Engineer: The target is a GCN5 N-acetyltransferase from Bifidobacterium: MNCMTIRIVPIEPKWFEQKAQVQSRTWRELNQGRIPQGIVDAITPEFALALTRKATQNRDQVTLVAVDADQVIGFAELLRTPRPPTDRPGAAELASLYVLESQHHRGAGRMLVEAGQRAIGNNRLALWVMRFNTNAQEFYRHIGFHETGRTQTEDLGPELEMINYGD

The starting binder is a nanobody: QVQLVESGGGMVQPGGSLRLSCAASGFTFSDSIMSWVRRAPGKGPEWVSVISFGGSRTSYADSVEGRFTISRDNAKNTLYLQMNSLKPEDTALYYCARLEYQFLLLKIYWGQGTQVTVSS

Backbone model:
Amino acid sequence: MNCMTIRIVPIEPKWFEQKAQVQSRTWRELNQGRIPQGIVDAITPEFALALTRKATQNRDQVTLVAVDADQVIGFAELLRTPRPPTDRPGAAELASLYVLESQHHRGAGRMLVEAGQRAIGNNRLALWVMRFNTNAQEFYRHIGFHETGRTQTEDLGPELEMINYGD
Amino acid sequence: QVQLVESGGGMVQPGGSLRLSCAASGFTFSDSIMSWVRRAPGKGPEWVSVISFGGSRTSYADSVEGRFTISRDNAKNTLYLQMNSLKPEDTALYYCARLEYQFLLLKIYWGQGTQVTVSS
């Protein structure tokens, strides 16, 4: 399949359950074997659904889903105002970007980011990415992000800051 | 400001029981995944139990499964750990932990801990 069959649409109730399933599954794909199993399993579809519903009440958050043949294959979550530790004045935060592993390399990730920028009205994005996630880092570099040199270590491991603007 | 205050620790003989409590404030408790973590003398942290935000799903470390029960009362903003059939190896500082999912990342907020000592 090619990118012409993938649609990026705003989250709405008809997509909530599928988006929640994708969120829970991608959390597992990323963290299985790297953090305690109880924590991997705690990001359930029910928990992700509750987060998704709550997010629709937050005007600072934009949630987009990538859809192929009525199936959600990925999502992005953006914040108009970055939160700590992503505190960057004048930028929005790319808080989540996930595409199901089986659907990688179809351009969905770029499409989600670009649609997210349009939806929030801000092309300036900041993000945090796990140091171990070198594939995500390379993807972000490919689409114009660079490391700022800021790092942090949380309980689940070291993270790097990246932005797509400035020098 | 997130606050987590554990209580209910103490000394108990092997085979005894204790119930730990964690009073939570400064966040929406009913939206949070909660956990108990312990640190035995000279050891690193061990994840004892995790409970979903609604309480319907729980998980336990193998070392405590069948003896410990995690629960929560979302109306009272309180997390519990019922510890039965206690063993000397359960001796540890027990921490209440809030797991905040932050978009592909997990931030963990810790209480100060309550001591559990199991000895003859």

With each chain numbered sequentially, where do they meet?

Analyst: The binder's CDR1, CDR2 and framework Trp47 lie against a mostly helical stretch of the target, from Pro36 to Lys54. CDR3 touches that stretch too and reaches further, to target Trp27, strand residues such as Ala95 and Tyr98, and the loop carrying Asp155 and Leu156. All the structures and binding outcomes here are computed predictions, not measurements. Each trial is compared with the reference, the best design so far.

Engineer: Trial 1 is F53Y/L106K. Binder Phe53 rests on target Phe47 and Ala50, and Leu106 on target Trp27 and Leu156. What happens?

Analyst: The pair ranks lower than the start, with no reliable bound arrangement. Both changes bring polarity to hydrophobic contacts, a plausible cost, but their effects can't be separated.

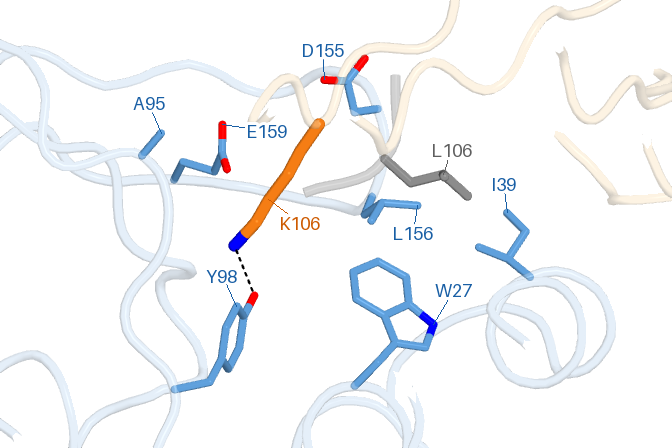
L106K near target Trp27 and Leu156, with the old side chain gray, the new one orange and target residues blue. Dashes in these pictures mark polar contacts in a single prediction; a bond that most other predictions lack is treated as absent in the text.

Engineer: Binder Leu99, in CDR3, touches target Ile39. How does L99W fare?

Analyst: It is a poorer predicted binder, and its placement on the target is uncertain. The indole may be too bulky for the space leucine occupies.

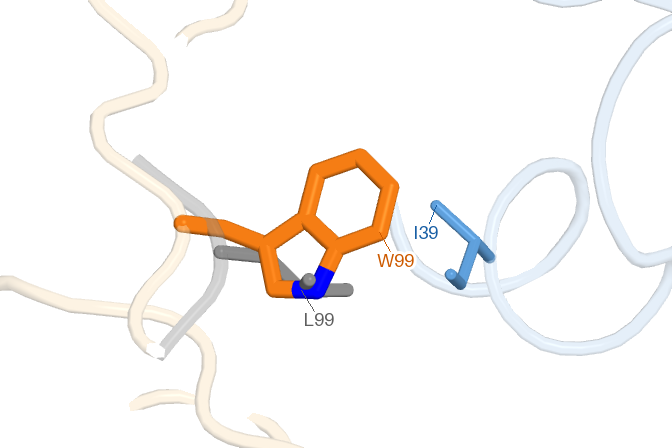
L99W beside target Ile39.

Engineer: And L99A, at that same contact with target Ile39?

Analyst: That ranks worse too, again without a dependable structure. Alanine probably falls short of the isoleucine. Taken with tryptophan, this suggests a position that needs a side chain of about leucine's size.

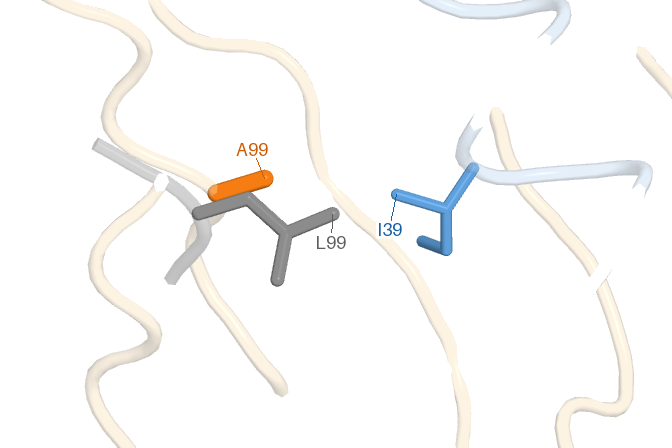
L99A beside target Ile39.

Engineer: G54N adds a side chain in CDR2, where the glycine has no consistent target contact. What follows?

Analyst: It is predicted to boost binding, and this design becomes the reference. Binder Asn54 forms a hydrogen bond with target Glu46. The amide can donate to a carboxylate that glycine has no side chain to reach, which likely explains the gain.

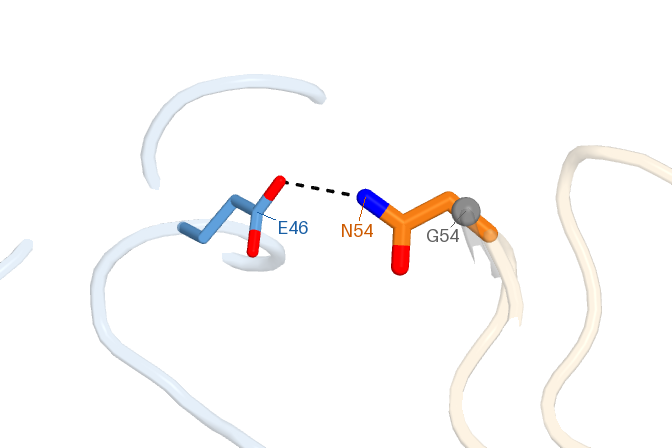
G54N with target Glu46.

Engineer: Binder Lys107 only grazes target Glu154. What about K107E?

Analyst: The design ranks lower. The new glutamate sits close to target Glu154, so the two negative charges probably repel. Charge can matter even where there is little direct contact.

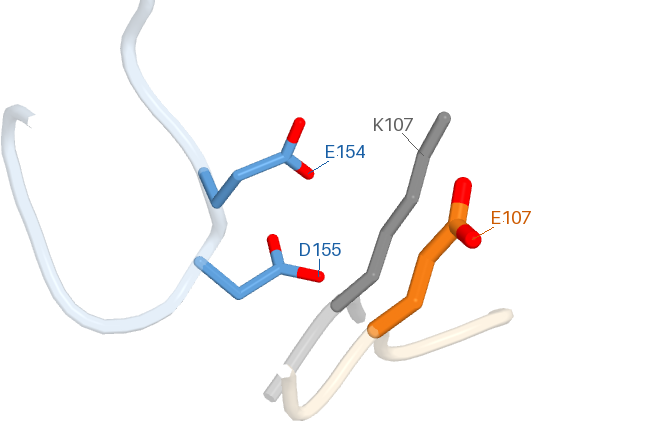
K107E near target Glu154 and Asp155.

Engineer: L99F/K107Y puts rings in place of the leucine on target Ile39 and the lysine near target Glu154. How does it compare?

Analyst: It ranks far worse, and no trustworthy complex emerges. Crowding at binder position 99 would agree with the tryptophan result, though the tyrosine may contribute.

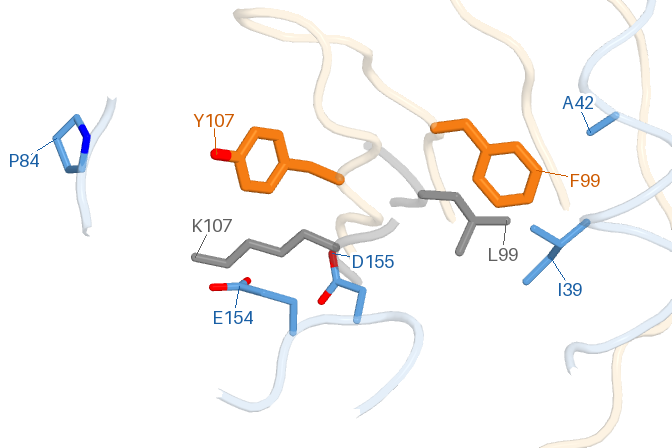
L99F/K107Y with target Ile39, Ala42, Glu154 and Asp155.

Engineer: Trial 7 is L106D alone, replacing the leucine against target Trp27 and Leu156. The result?

Analyst: A much poorer predicted binder, with no clear placement. The likely reason is that aspartate gives up hydrophobic contact and brings a charge that is costly to remove from water. This single change points to Leu106 as important in its own right.

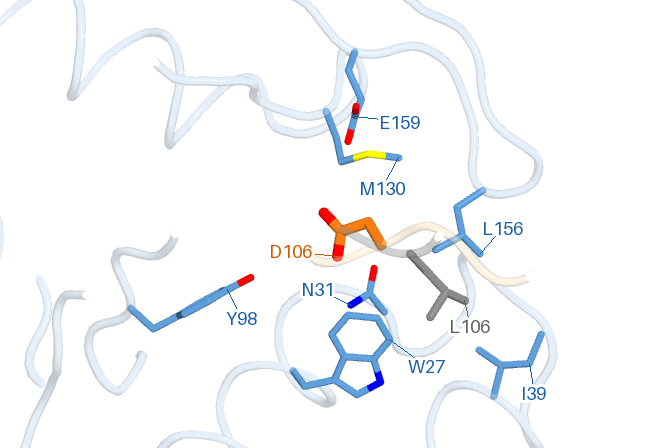
L106D among target Trp27, Tyr98, Leu156 and Glu159.

Engineer: What about V50H/Y101W? Binder Val50 lies against target Gly38. Binder Tyr101 hydrogen-bonds to target Gln23 and nestles among Trp27, Ile43, Phe47 and Leu51.

Analyst: Together they are predicted to diminish binding sharply. The new contacts can't be read with confidence. Both side chains grow, so either could overfill a close fit, and tryptophan also lacks tyrosine's hydroxyl.

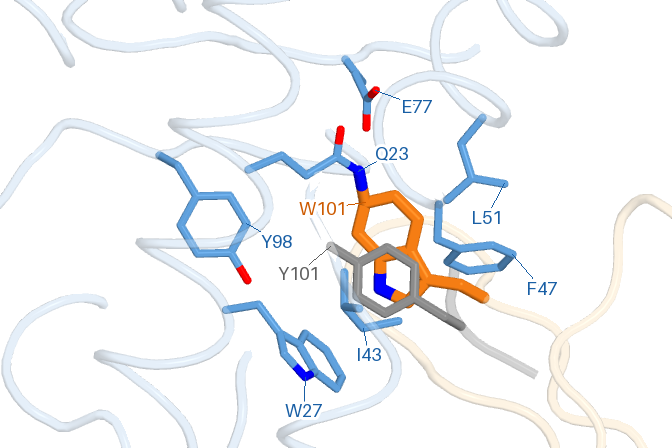
Y101W among target Gln23, Trp27, Ile43, Phe47 and Leu51.

Engineer: In CDR2, Arg57 leans on target Thr44. What does R57Y do?

Analyst: It ranks higher and joins G54N in the reference. Tyr57 lies against target Asp41 and Ala42 and hydrogen-bonds to the backbone of Gly38. A flat ring probably covers this helix surface better than a flexible arginine.

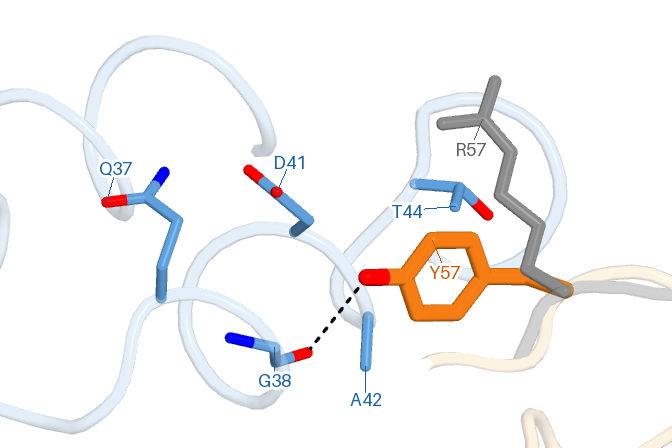
R57Y with target Gly38, Asp41, Ala42 and Thr44.

Engineer: Y57F keeps the ring that touches target Asp41 and Ala42 but removes the hydroxyl that reaches Gly38. Does it matter?

Analyst: The ranking is about the same, so Tyr57 stays. Phe57 contacts target Asp41, Ala42 and Thr44 without the hydrogen bond. That suggests the ring supplies most of the benefit here.

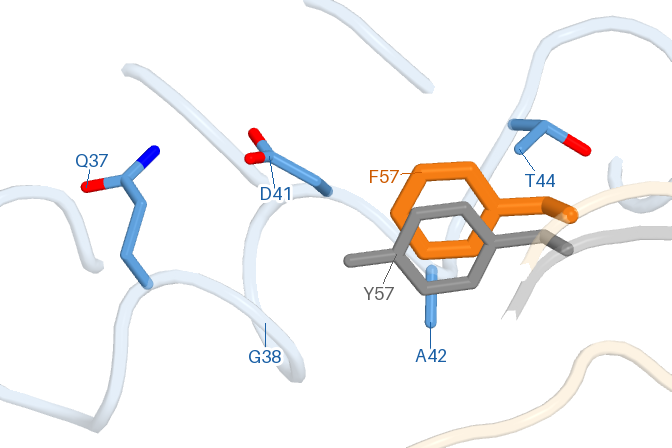
Y57F with target Gly38, Asp41, Ala42 and Thr44.

Engineer: Trial 11 is L104A/L105K, in CDR3. Leu104 touches target Ser96 and Tyr98, and Leu105 touches target Met130 and Glu159. How does it do?

Analyst: It is a better predicted binder, and both changes enter the reference. Ala104 still touches target Tyr98, while Lys105 forms a salt bridge with target Glu159, despite the positive target Arg83 nearby. Elsewhere, binder Trp47 gains contact with target Gly38, and binder Val50 with target Ala42. The salt bridge is a plausible cause, but the smaller alanine could also help the loop settle, and neither change appears alone.

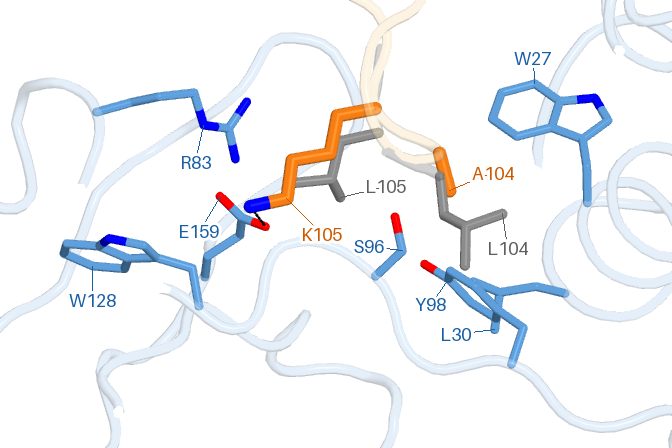
L104A/L105K with target Arg83, Ser96, Tyr98 and Glu159.

Engineer: K105R/K107N alters the lysine paired with target Glu159 and the one now brushing target Asp155. What comes of it?

Analyst: Predicted binding is essentially unchanged, and the reference stands. Arg105 keeps the salt bridge, remains near target Arg83 and contacts target Trp128 and Glu154. Asn107 only skims target Glu154 and Asp155. Binder Ala104 picks up target Trp27, while the contacts just gained by binder Trp47 and Val50 disappear. Either positive residue seems acceptable at 105, and 107 appears not to require a charge.

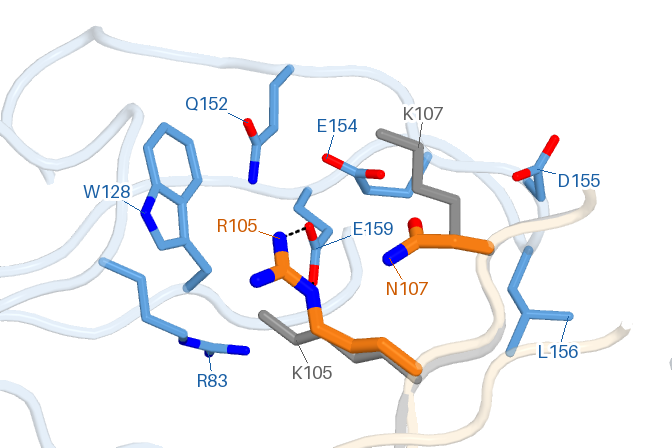
K105R/K107N with target Arg83, Trp128, Glu154, Asp155 and Glu159.

Engineer: Y101S replaces the tyrosine that bonds to target Gln23 and touches Trp27, Ile43, Phe47 and Leu51. Where does it rank?

Analyst: Far lower. Serine retains only the contact with target Phe47, and binder Tyr57 loses its hydrogen bond to target Gly38. A hydroxyl on so short a side chain apparently can't substitute for a ring that fills the hydrophobic pocket and carries its own hydroxyl out to Gln23.

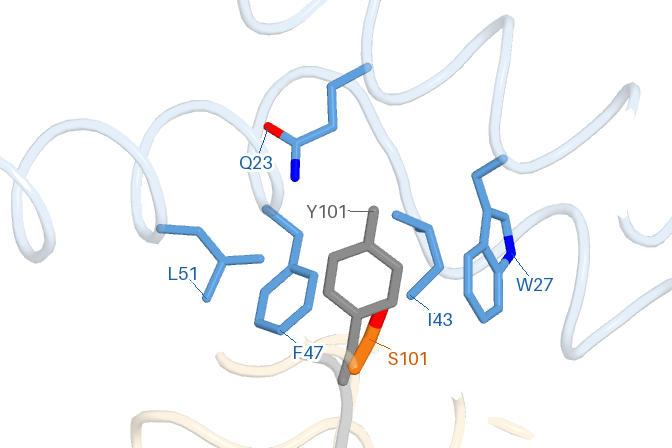
Y101S among target Gln23, Trp27, Ile43, Phe47 and Leu51.

Engineer: Binder Phe103 sits against target Gln61, Glu77, Leu79, Arg83 and Ala95. What about F103V?

Analyst: It is predicted to bind worse. Valine still touches target Glu77 and Ala95, and the binder backbone at 102 and 103 gains hydrogen bonds to target Arg83. However, binder Tyr57 and Tyr101 lose their hydrogen bonds, and Ala104 trades target Tyr98 for Ser96. The new bonds seem not to repay the loss of the ring's broad contact.

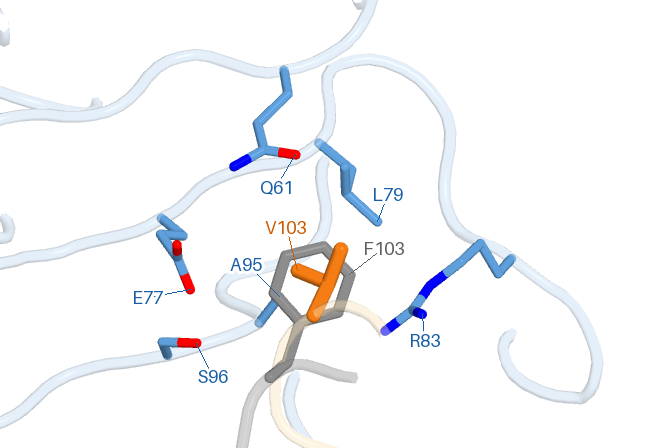
F103V with target Gln61, Glu77, Leu79, Arg83 and Ala95.

Engineer: Trial 15 is N54K/L106N. Binder Asn54 bonds to target Glu46, and Leu106 rests on target Trp27 and Leu156. What is predicted?

Analyst: It ranks much worse, with no credible bound structure. Lysine could in principle pair with the glutamate, whereas a polar residue at 106 echoes the earlier losses there. I suspect L106N, but this pair doesn't isolate it.

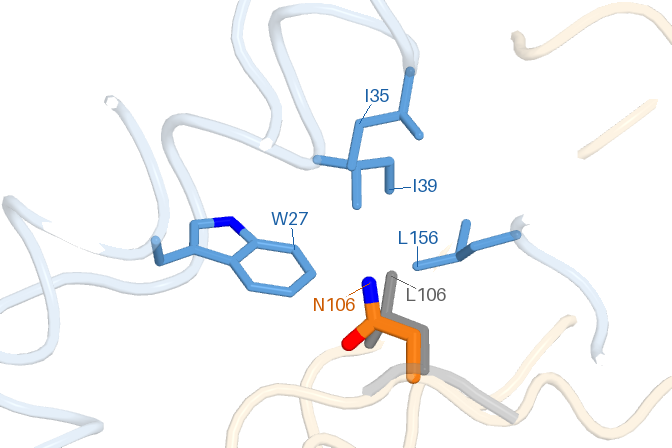
L106N with target Trp27, Ile35, Ile39 and Leu156.

Engineer: And K105M/I108R? Binder Lys105 has its salt bridge to target Glu159, and Ile108 meets target Asp155 through both packing and a backbone hydrogen bond.

Analyst: That design is a far poorer predicted binder, and it shifts on the target. Met105 hardly reaches target Leu156 and Glu159, while Arg108 forms a salt bridge with target Asp155 but lacks the backbone bond. Binder Tyr101 loses target Phe47 and touches Gln23 without bonding to it, and binder Val50 loses target Ala42. The new charge pair apparently can't offset the wider disturbance, which either change might cause.

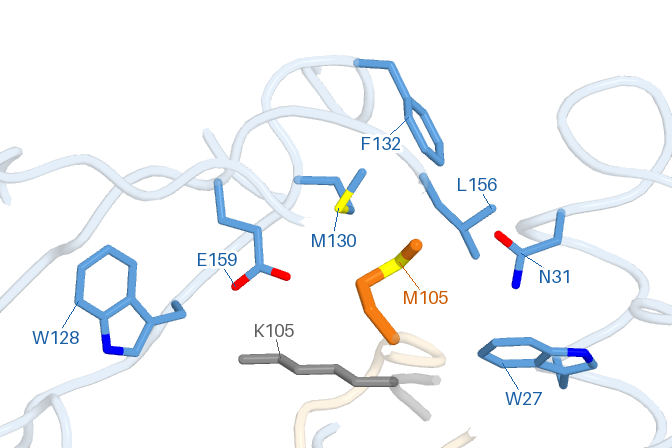
K105M with target Trp128, Met130, Leu156 and Glu159.

Engineer: S56Y/F103E changes a CDR2 serine that hydrogen-bonds to target Glu46, along with the ring lying on target Gln61, Glu77, Leu79, Arg83 and Ala95. How does that go?

Analyst: It is predicted to bind much worse. Tyr56 finds no lasting contact. Glu103 forms a salt bridge with target Arg83 and touches Ala95, but the ring's other contacts vanish, as does the bond from binder Tyr101 to target Gln23. Losing the ring probably hurts, as with valine, and losing the serine's bond may add to it.

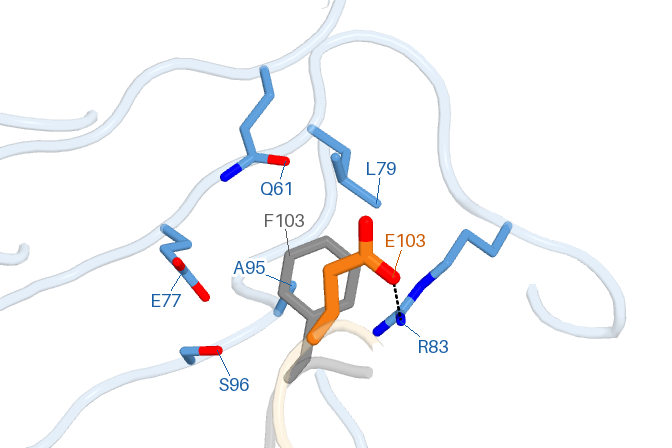
F103E with target Glu77, Leu79, Arg83 and Ala95.

Engineer: In F53K/K107Y, the original phenylalanine covers target Glu46, Phe47 and Ala50, and the original lysine just reaches target Asp155. What happens?

Analyst: The pair ranks far lower. Lys53 makes only glancing contact with target Ala50, as does Tyr107 with target Glu154 and Asp155. Binder Tyr57 and Tyr101 lose their hydrogen bonds, and Val50 loses target Ala42. Lost aromatic packing at 53 is a reasonable explanation, but both designs containing K107Y fare badly, so it may share the blame.

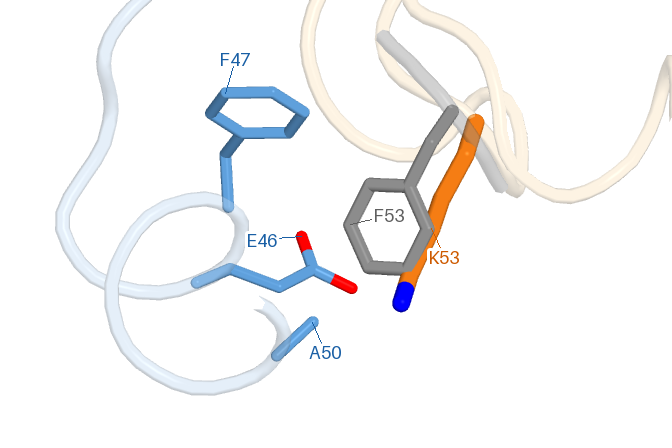
F53K with target Glu46, Phe47 and Ala50.

Engineer: Which design is best overall?

Analyst: The one carrying G54N/R57Y/L104A/L105K, which ranks far higher than the start and has a confidently predicted interface: QVQLVESGGGMVQPGGSLRLSCAASGFTFSDSIMSWVRRAPGKGPEWVSVISFNGSYTSYADSVEGRFTISRDNAKNTLYLQMNSLKPEDTALYYCARLEYQFAKLKIYWGQGTQVTVSS

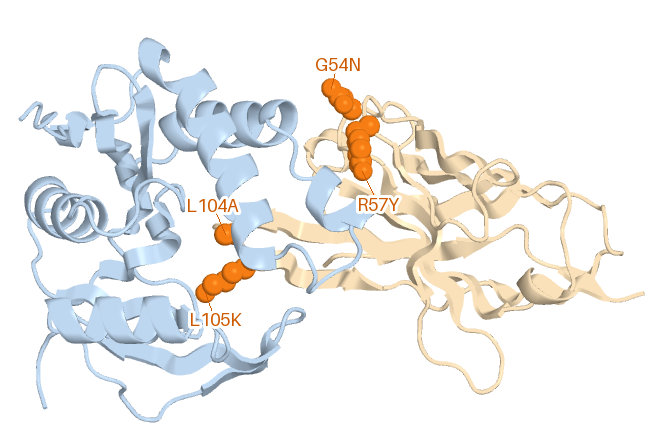
The whole final complex, with the target pale blue, the binder pale orange and side chains that differ from the start as orange spheres.

Engineer: So what does this target want from a binder?

Analyst: The predictions favor a hydrophobic CDR3 core with closely matched shapes. That means Leu99 on target Ile39, Tyr101 in the pocket by target Trp27 and Phe47, Phe103 across target Leu79 and Ala95, and Leu106 against target Trp27 and Leu156. In CDR2, they favor an aromatic ring at 57 and a hydrogen-bond donor at 54 facing target Glu46.

On the less certain evidence of paired changes, they also favor a small residue at binder position 104 together with a positive one at 105 near target Glu159, and keeping binder Val50, Phe53, Ser56 and Ile108.

They argue against making binder position 99 much larger or smaller, removing the rings at 101 or 103, putting charge or polarity at 106, or placing an acid at 107 beside target Glu154. New polar contacts look most useful when the hydrophobic core stays intact.